# Nanobody design against a Micromonosporaceae peptidase-domain protein

The target is a Micromonosporaceae protein containing a peptidase S24/S26A/S26B/S26C domain, and the sequence used may be just one domain of it.

Target: MTIPADQDPDDELALPEALVGHGTLFALTVRGDSMIGAAIRDGDIVVVRRQQTADSGDIVAALVDGETTVAGYRVRDGRAELVPRNPAYDAIPGEGAEILGKVVSVVRRI

Starting nanobody: QVQLQESGGGLVQAGGSLRLSCAASGSIASNAIMGWYRQAPGKQREFVAISVGGVGYYAGSVKGRFTISRDNAKNTVYLQMNSLEPEDTAVYYCNVQLLSGDYWGQGTQVTVSA

Folding the sequences together gives this model.
């Protein structure tokens, strides 16, 4: 099952039925504004598919210094970085982070 | 750890309704993904509905007939099943998905007779 192509940009992000599987997801509540450039705001809930790796361009949940964070994932010159989607924040070196999974949906109550 | 107990299953005629309940013991964050899956004899378990942040997501086969809801104060998720069809006959399992792990109930039988 592929991710639906007809999602309305003003609606909540749809969850692809194939990704709603047997214990492959978890949710986190976003705090702060580090991801506003990806339209993820304070108080949003991100749905995360559990996985230990990511591709460049993914948005991930990662464990950094014992804290869960949501950031863009980028590979440059063979090195991974966690990249907030807000210019006010610095990239974080990826070698100190544990990937918890890939963000596959954002849920916001209006 | 989370322990889940389903109730509300039974025998119902086609066109009828049932309401399933799933009570959770233990600490469950308000952003936990809670939902229902079902398994008919000889088939794989399939998604029915989940609640994320109070928003329901449904399998296409049940959309418009089933409604998921959650009472955070009681750590309970409900599935209101209307306009039941014989094809809805299955064991219905409650599921909670947390950062800490994936938890399942023992299931409750729903049987829809023609």
């Amino acid at each position: 099952m592929t991710i639906p192509a007809d999602q309305d940009p003003d609606d909540e992000l749809a969850l692809p039925e194939a990704l709603v599987g047997h214990g492959t997801l978890f949710a986190l509540t976003v705090r702060g504004d580090s991801m506003i450039g990806a339209a993820i705001r304070d108080g949003d809930i991100v749905v995360v598919r559990r996985q230990q790796t990511a591709d460049s361009g993914d948005i991930v949940a990662a464990l950094v210094d014992g804290e869960t964070t949501v950031a863009g994932y980028r590979v440059r010159d063979g090195r991974a970085e966690l990249v907030p989607r807000n210019p006010a924040y610095d990239a974080i070196p990826g070698e100190g982070a544990e990937i918890l999974g890939k963000v596959v949906s954002v849920v916001r109550r209006i | 750890q989370v322990q889940l107990q389903e109730s509300g299953g039974g025998l119902v005629q086609a066109g009828g309704s049932l309401r399933l309940s799933c009570a959770a013991s233990g600490s469950i964050a308000s952003n936990a993904i809670m939902g229902w899956y079902r398994q008919a004899p000889g088939k794989q378990r399939e998604f029915v509905a989940i609640s994320v942040g109070g928003v329901g997501y449904y399998a296409g086969s049940v959309k418009g007939r089933f409604t998921i809801s959650r009472d955070n104060a009681k750590n309970t998720v409900y599935l209101q099943m209307n306009s039941l069809e014989p094809e809805d006959t299955a064991v219905y399992y409650c599921n909670v998905q947390l950062l800490s792990g994936d938890y399942w109930g023992q299931g409750t039988q729903v049987t829809v007779s023609a």

The starting site is a largely hydrophobic strand surface around target Leu25, Phe26, Ala27 and Val107, bordered by Arg50, Arg109 and the stretch from Leu15 to Gly23. All structures and changes in binding described here are computational predictions, unconfirmed by experiment.

Numbering is sequential along each chain. Every change is in the binder and is judged against the working design, the best so far.

## 1. Asn31→Asp + Tyr57→Gln

Asn31 in CDR1 hydrogen-bonds to target Thr29, and Tyr57 in CDR2 rests against target Leu15 and Val107. The predicted effect is strongly negative, so the starting design stays. No reliable binding mode emerges. Losing the aromatic cover or adding a charge could each be responsible.

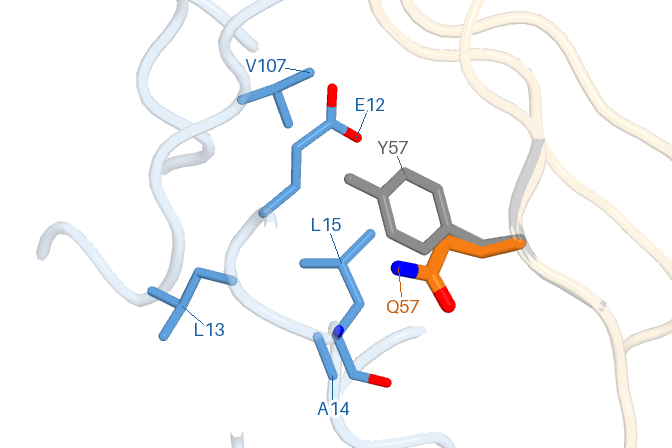
Tyr57→Gln overlaid on the earlier pose near target Leu13, Leu15 and Val107, with the old side chain gray, the new one orange and target residues blue. Dashes in these pictures mark polar contacts in a single prediction; the text goes by what most predictions agree on, which may be fewer bonds.

## 2. Asn31→Ser + Tyr57→Met

The same residues change, again with target Thr29, Leu15 and Val107 as their partners. This pair is predicted to improve binding and becomes the working design.

Ser31 trades the hydrogen bond for contact with target Ile45. Met57 lies along target Leu13, Leu15, Glu17 and Val20, and binder Ile50, Val52 and Val55 also reach target Leu13. Flexible, nonpolar methionine may help this cluster form, though the credit cannot be split between the changes.

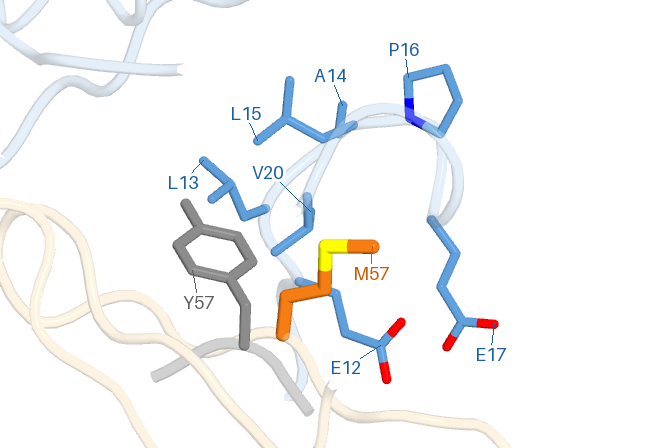
Tyr57→Met among target Leu13, Leu15, Glu17 and Val20.

## 3. Val55→Ile + Leu99→Asp

Val55 in CDR2 touches target Glu12, Leu13 and Val107. Leu99 in CDR3 lies against target Phe26, and its backbone hydrogen-bonds to target Arg50. The variant scores far below the working design and has no dependable pose. Aspartate is probably a poor partner for the phenylalanine ring, even with arginine nearby, but Ile55 may contribute.

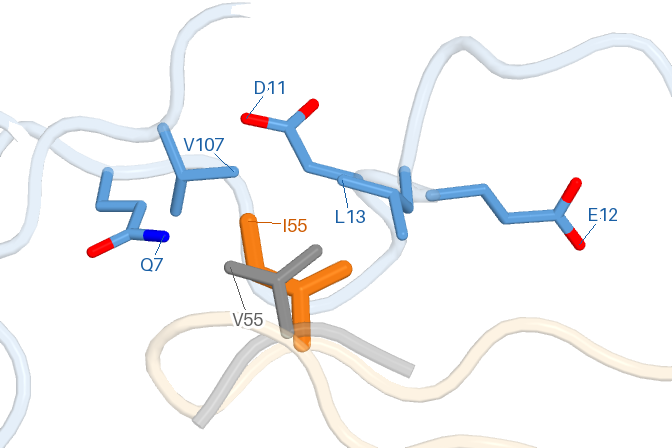
Val55→Ile superimposed on the earlier pose beside target Glu12, Leu13 and Val107.

## 4. Met57→Gly + Tyr58→Gly

Met57 contacts target Leu13, Leu15, Glu17 and Val20, while its CDR2 neighbor Tyr58 only grazes target Glu17. The modelled interaction gets stronger, and both glycines join Ser31 in the working design.

The glycines lightly touch target Ile3, Pro4 and Asp6. Binder Phe47 and Ile50 gain contact with target Ile3, and binder Gly56 forms a backbone-to-backbone hydrogen bond with target Asp6. Removing the side chains seems to make room for the target's N-terminal segment. That apparently outweighs the lost contacts, which include Ile50 with target Leu13, Val55 with target Glu12, and a salt bridge from binder Lys63 to the same glutamate.

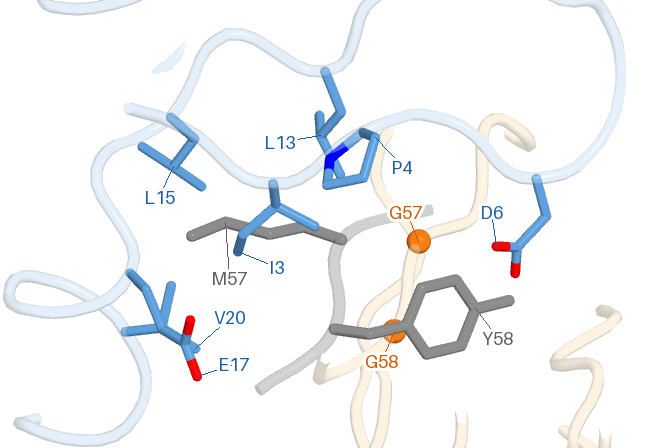
Met57→Gly + Tyr58→Gly with target Ile3, Pro4, Asp6, Leu15 and Glu17.

## 5. Gly53→Ala + Gly57→Asn

Gly53 in CDR2 skims target Ile45 and Arg109, and Gly57 skims target Ile3, Pro4, Asp6 and Leu13. These changes are expected to hurt badly and are dropped. The complex cannot be modelled with confidence, perhaps because side chains crowd the target or restrict the loop's backbone.

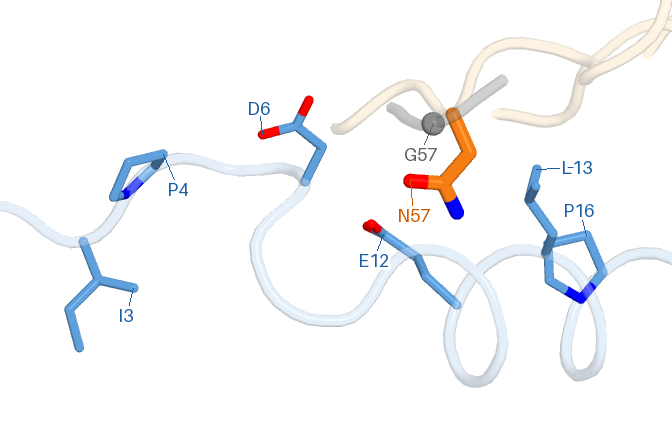
Gly57→Asn near target Ile3, Pro4, Asp6 and Leu13.

## 6. Ile33→Leu + Gly53→Val

Ile33 in CDR1 sits on target Leu25, Phe26 and Ala27, and Gly53 lightly meets target Ile45 and Arg109. The pair is predicted to impair binding severely, leaving no clear pose. Leucine keeps the hydrophobicity but branches differently, which may spoil the fit. Alternatively, position 53 may have no room for a side chain.

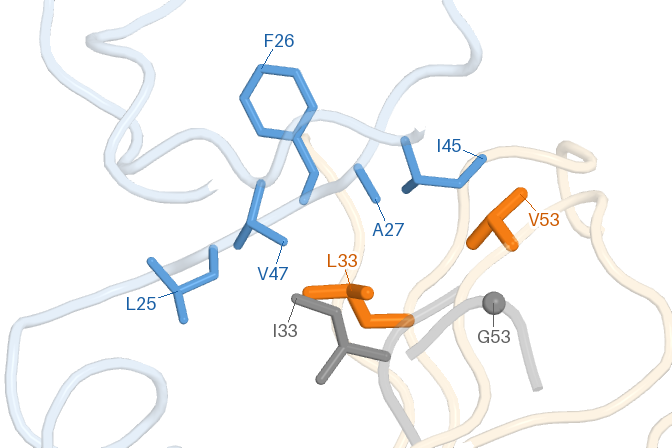
Ile33→Leu + Gly53→Val by target Leu25, Phe26, Ala27 and Ile45.

## 7. Val55→Ile + Asp102→Gln

Val55 now lies against target Val107 and Arg109, and Asp102 in CDR3 against target Gly23. The predicted effect is large and negative.

Ile55 keeps only target Val107, and Gln102 finds no lasting partner. The nanobody moves, separating framework Tyr37 from target Gly21 and framework Phe47 from target Ile3. Either longer side chain might nudge it out of place.

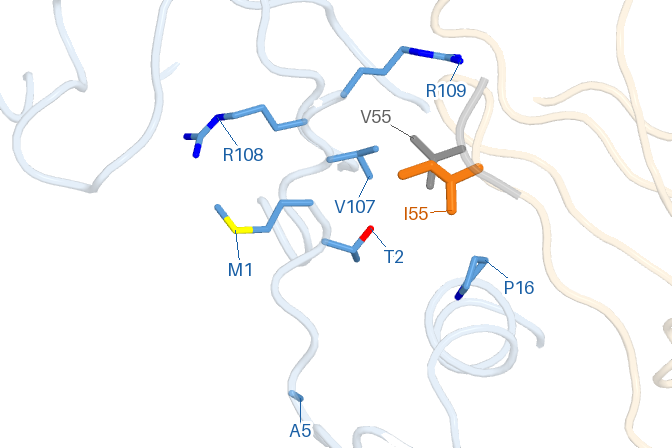
Val55→Ile near target Val107 and Arg109.

## 8. Leu99→Gln + Gly101→Thr

Leu99 covers target Phe26 and bonds through its backbone to target Arg50, which Gly101 in CDR3 just brushes. The modelled interaction gets much weaker, with no trustworthy placement. As in variant 3, a polar replacement for Leu99 may forfeit hydrophobic contact. Threonine could also strain the loop.

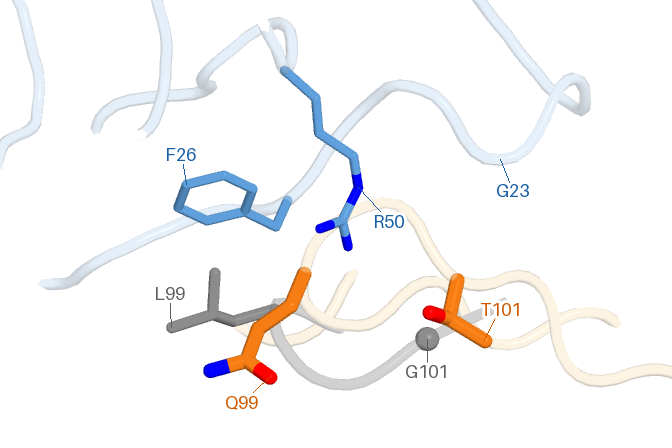
Leu99→Gln + Gly101→Thr mapped onto the earlier pose with target Gly23, Phe26 and Arg50.

## 9. Ser100→Thr + Gly101→Leu

Both CDR3 residues make only faint contact with target Arg50. The variant scores far below the working design, and its pose is unresolved. Such slight contacts do not explain the loss, but the loop's shape may depend on these small residues.

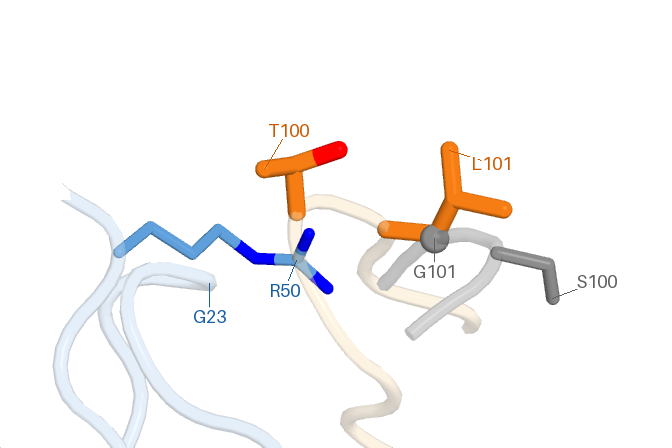
Ser100→Thr + Gly101→Leu set on the earlier pose beside target Gly23 and Arg50.

## 10. Ser100→Asn + Gly101→Leu

The same residues at the edge of target Arg50 change, this time with asparagine at 100. Binding is again predicted to be greatly impaired, and no firm pose appears. Variants 8 to 10 all remove Gly101, suggesting that CDR3 needs its backbone freedom, although none tests it alone.

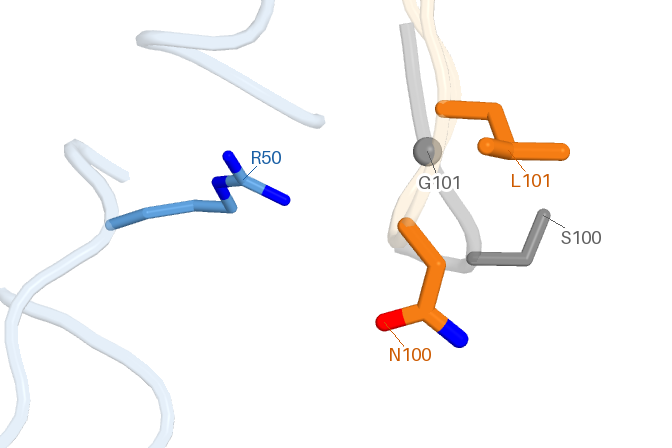
Ser100→Asn + Gly101→Leu next to target Arg50.

## 11. Val52→Phe + Gly57→Arg

Val52 in CDR2 contacts target Val107, while Gly57 grazes target Leu13 and the N-terminal segment. The predicted effect is sharply negative, and the binding mode is uncertain. Both replacements add considerable bulk, plausibly more than this part of the interface can hold.

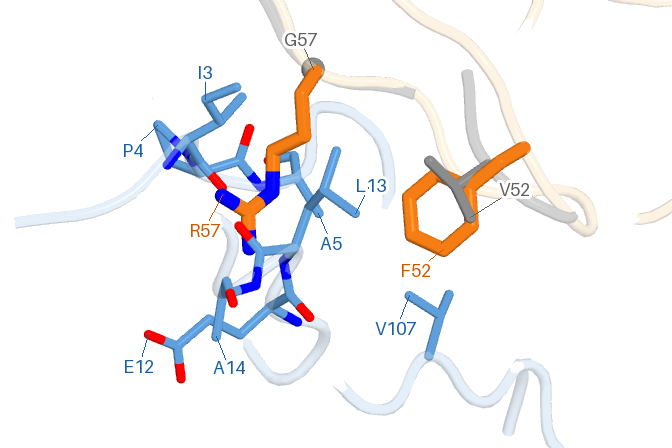
Val52→Phe + Gly57→Arg overlaid on the earlier pose near target Ile3, Pro4, Leu13 and Val107.

## 12. Ile50→Phe + Gly57→Leu

Ile50 in CDR2 touches target Ile3 and Val20, and Gly57 lies by the N-terminal segment. The pair is expected to hurt considerably.

The binder repositions, with Phe50 against target Leu15 and Val20 and Leu57 just reaching target Leu15. Phe47 loses target Ile3, Val52 loses target Val107, and the bond from Gly56 to target Asp6 disappears. The added bulk seems to displace the N-terminal segment.

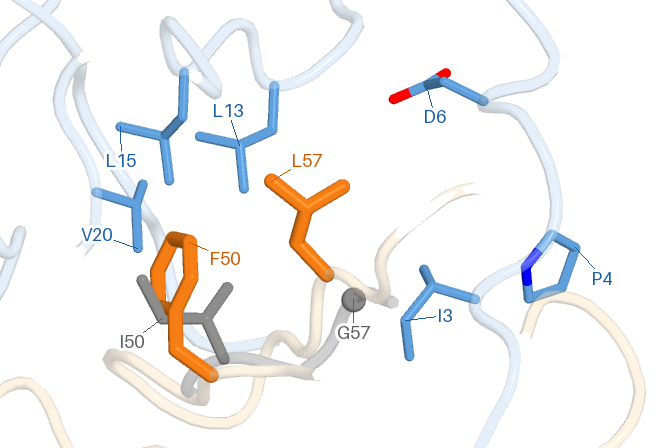
Ile50→Phe + Gly57→Leu among target Ile3, Asp6, Leu15 and Val20.

## 13. Gly56→Glu + Gly57→Ala

Gly56 in CDR2 makes the backbone bond to target Asp6, beside Gly57's light contacts. The variant scores below the working design, though by less than the other rejected variants.

Glu56 keeps the bond, which needs no particular side chain, and Ala57 brushes target Ile3 through Asp6. Val55 gains target Asp11, but Ile50 loses target Ile3. That loss, or placing glutamate near an acidic stretch of the target, may explain the decline.

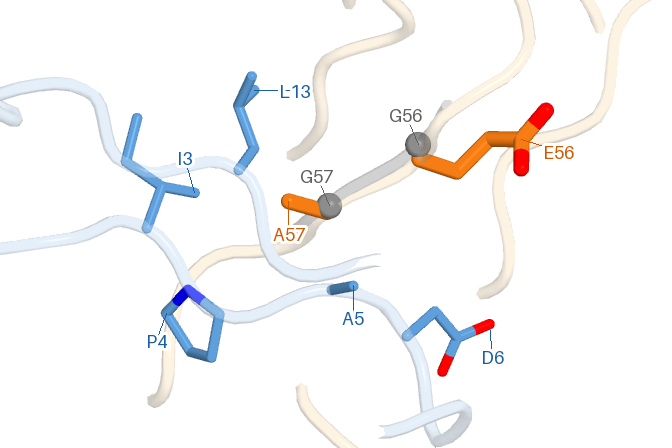
Gly56→Glu + Gly57→Ala along target Ile3, Pro4, Ala5 and Asp6.

## 14. Ser31→Trp + Gln97→Leu

Ser31 touches target Leu28 and Ile45. Gln97 in CDR3 rests on target Leu25 and hydrogen-bonds to its backbone. The modelled interaction becomes far weaker, without a credible pose. Leucine's side chain cannot make that bond, and tryptophan may be too large for serine's place.

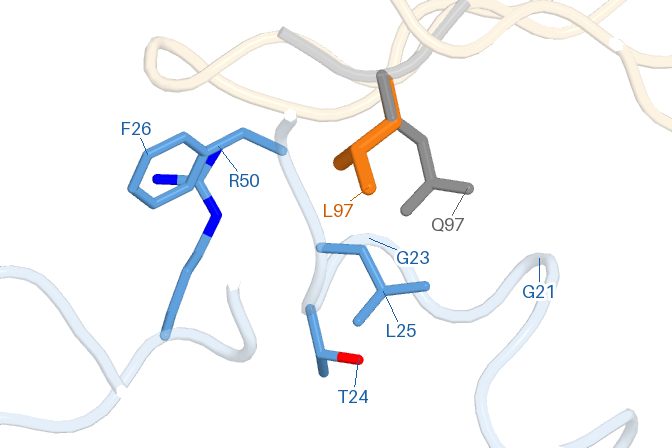
Gln97→Leu superimposed on the earlier pose with target Thr24, Leu25 and Phe26.

## 15. Ser31→Leu + Ala59→Ser

Ser31 sits by target Leu28 and Ile45, and Ala59 in CDR2 has marginal contact with target Glu17. The predicted effect is heavily negative, and no pose is well supported. Crowding at 31 seems likelier than harm from the modest change at 59, but the two are not separated.

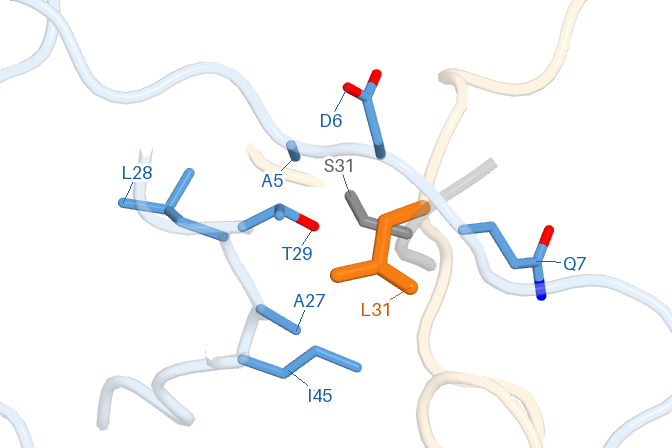
Ser31→Leu near target Ala27, Leu28, Thr29 and Ile45.

## 16. Gly54→Leu + Gly57→Ala

Gly54 in CDR2 grazes target Arg109, and Gly57 the N-terminal segment. These changes are predicted to impair binding greatly, and the model settles on no convincing complex. Ala57 allowed a pose in variant 13, so suspicion falls more on Leu54, which may distort the glycine-rich turn.

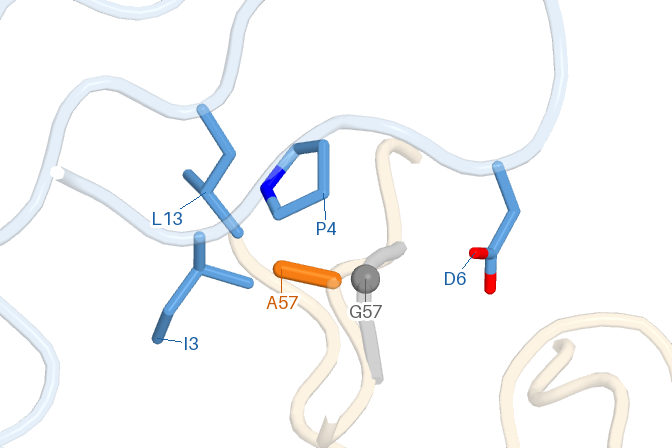
Gly57→Ala placed on the earlier pose beside target Ile3, Pro4, Asp6 and Leu13.

## 17. Ser31→Val + Val52→Leu

Ser31 meets target Leu28 and Ile45, and Val52 meets target Val107. The result scores far below the working design.

Val31 touches target Ala27 and Ile45, while Leu52 moves to target Leu15 and Ile45. In the altered pose, Tyr37 loses target Gly21 and Phe47 loses target Ile3. The larger side chains apparently find hydrophobic partners at the framework's expense.

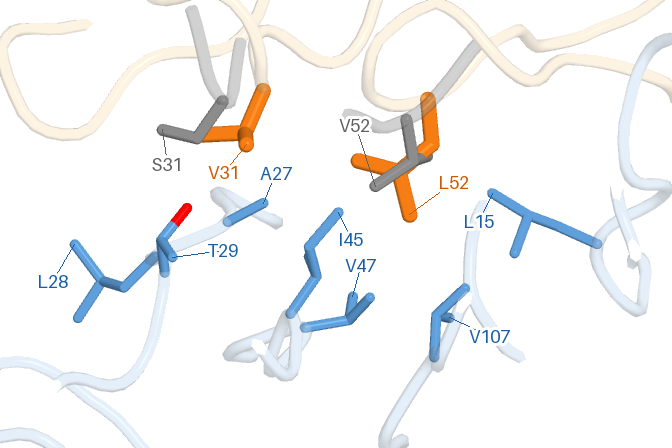
Ser31→Val + Val52→Leu with target Leu15, Ala27, Ile45 and Val107.

## 18. Ile33→Ser + Asp102→Phe

Ile33 covers target Leu25 through Ala27, and Asp102 lies against target Gly23. The pair is expected to hurt severely and yields no reliable pose. Serine probably leaves the hydrophobic strand poorly covered, and phenylalanine may not fit beside target Gly23.

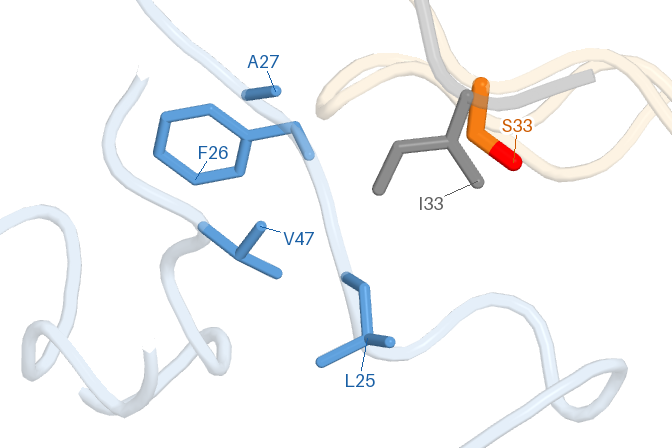
Ile33→Ser overlaid on the earlier pose at target Leu25, Phe26 and Ala27.

## 19. Ser31→Asn + Asp102→Ala

Position 31, in contact with target Leu28 and Ile45, returns to its starting residue, while Asp102 beside target Gly23 is shortened. The modelled interaction gets much weaker, so neither change is kept.

Asn31 regains its hydrogen bond to target Thr29 and touches target Ala27 and Ile45, while Ala102 scarcely reaches target Gly23. Phe47 and Ile50 lose target Ile3, and Val52 loses target Val107. The restored bond apparently cannot offset these losses, and which change causes them is unclear.

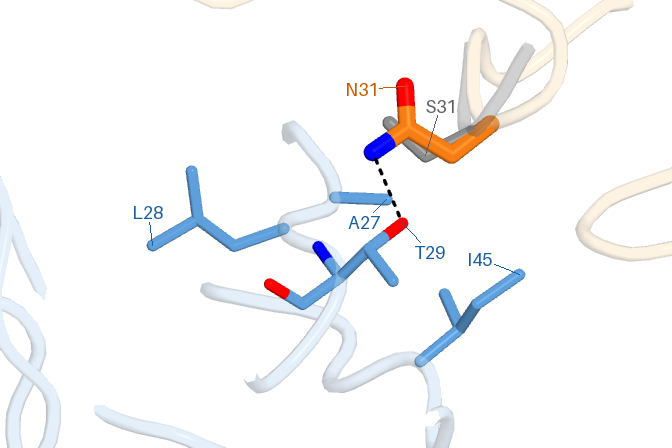
Ser31→Asn beside target Ala27, Leu28, Thr29 and Ile45.

## The resulting design

The best design is variant 4, which differs from the start by Asn31→Ser + Tyr57→Gly + Tyr58→Gly. It is predicted to bind far better than the starting nanobody, and its modelled interface is moderately confident.

Final nanobody: QVQLQESGGGLVQAGGSLRLSCAASGSIASSAIMGWYRQAPGKQREFVAISVGGVGGGAGSVKGRFTISRDNAKNTVYLQMNSLEPEDTAVYYCNVQLLSGDYWGQGTQVTVSA

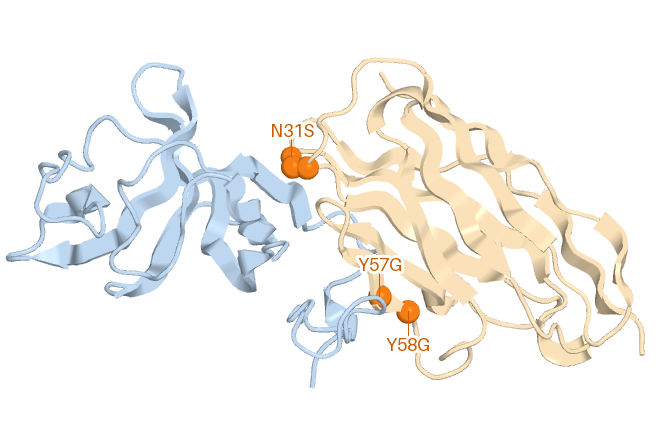
The whole final complex, with the target pale blue, the binder pale orange and the side chains that differ from the start as orange spheres.

## What this target wants

Because every variant pairs two changes, preferences at single positions are inferences. The predictions favor closely fitted hydrophobic side chains: Ile33 on target Leu25 through Ala27, Leu99 on target Phe26, Val52 and Val55 on target Val107, and Phe47 and Ile50 on target Ile3 and Val20.

The favored polar contacts all involve backbone atoms. Tyr37 and Gln97 bond to the backbone of target Gly21 and Leu25, the backbone of Leu98 and Leu99 to target Arg50, and that of Gly56 to target Asp6. Asp102 beside target Gly23 also appears worth keeping.

Elsewhere the predictions favor small residues: serine at 31, glycines at 57 and 58 to admit the target's N-terminal segment, and the original glycines at 53, 54 and 101. They argue against extra bulk at 31 or in CDR2, polar replacements at 33 or 99, and changes that pull the framework away from target Ile3 and Gly21.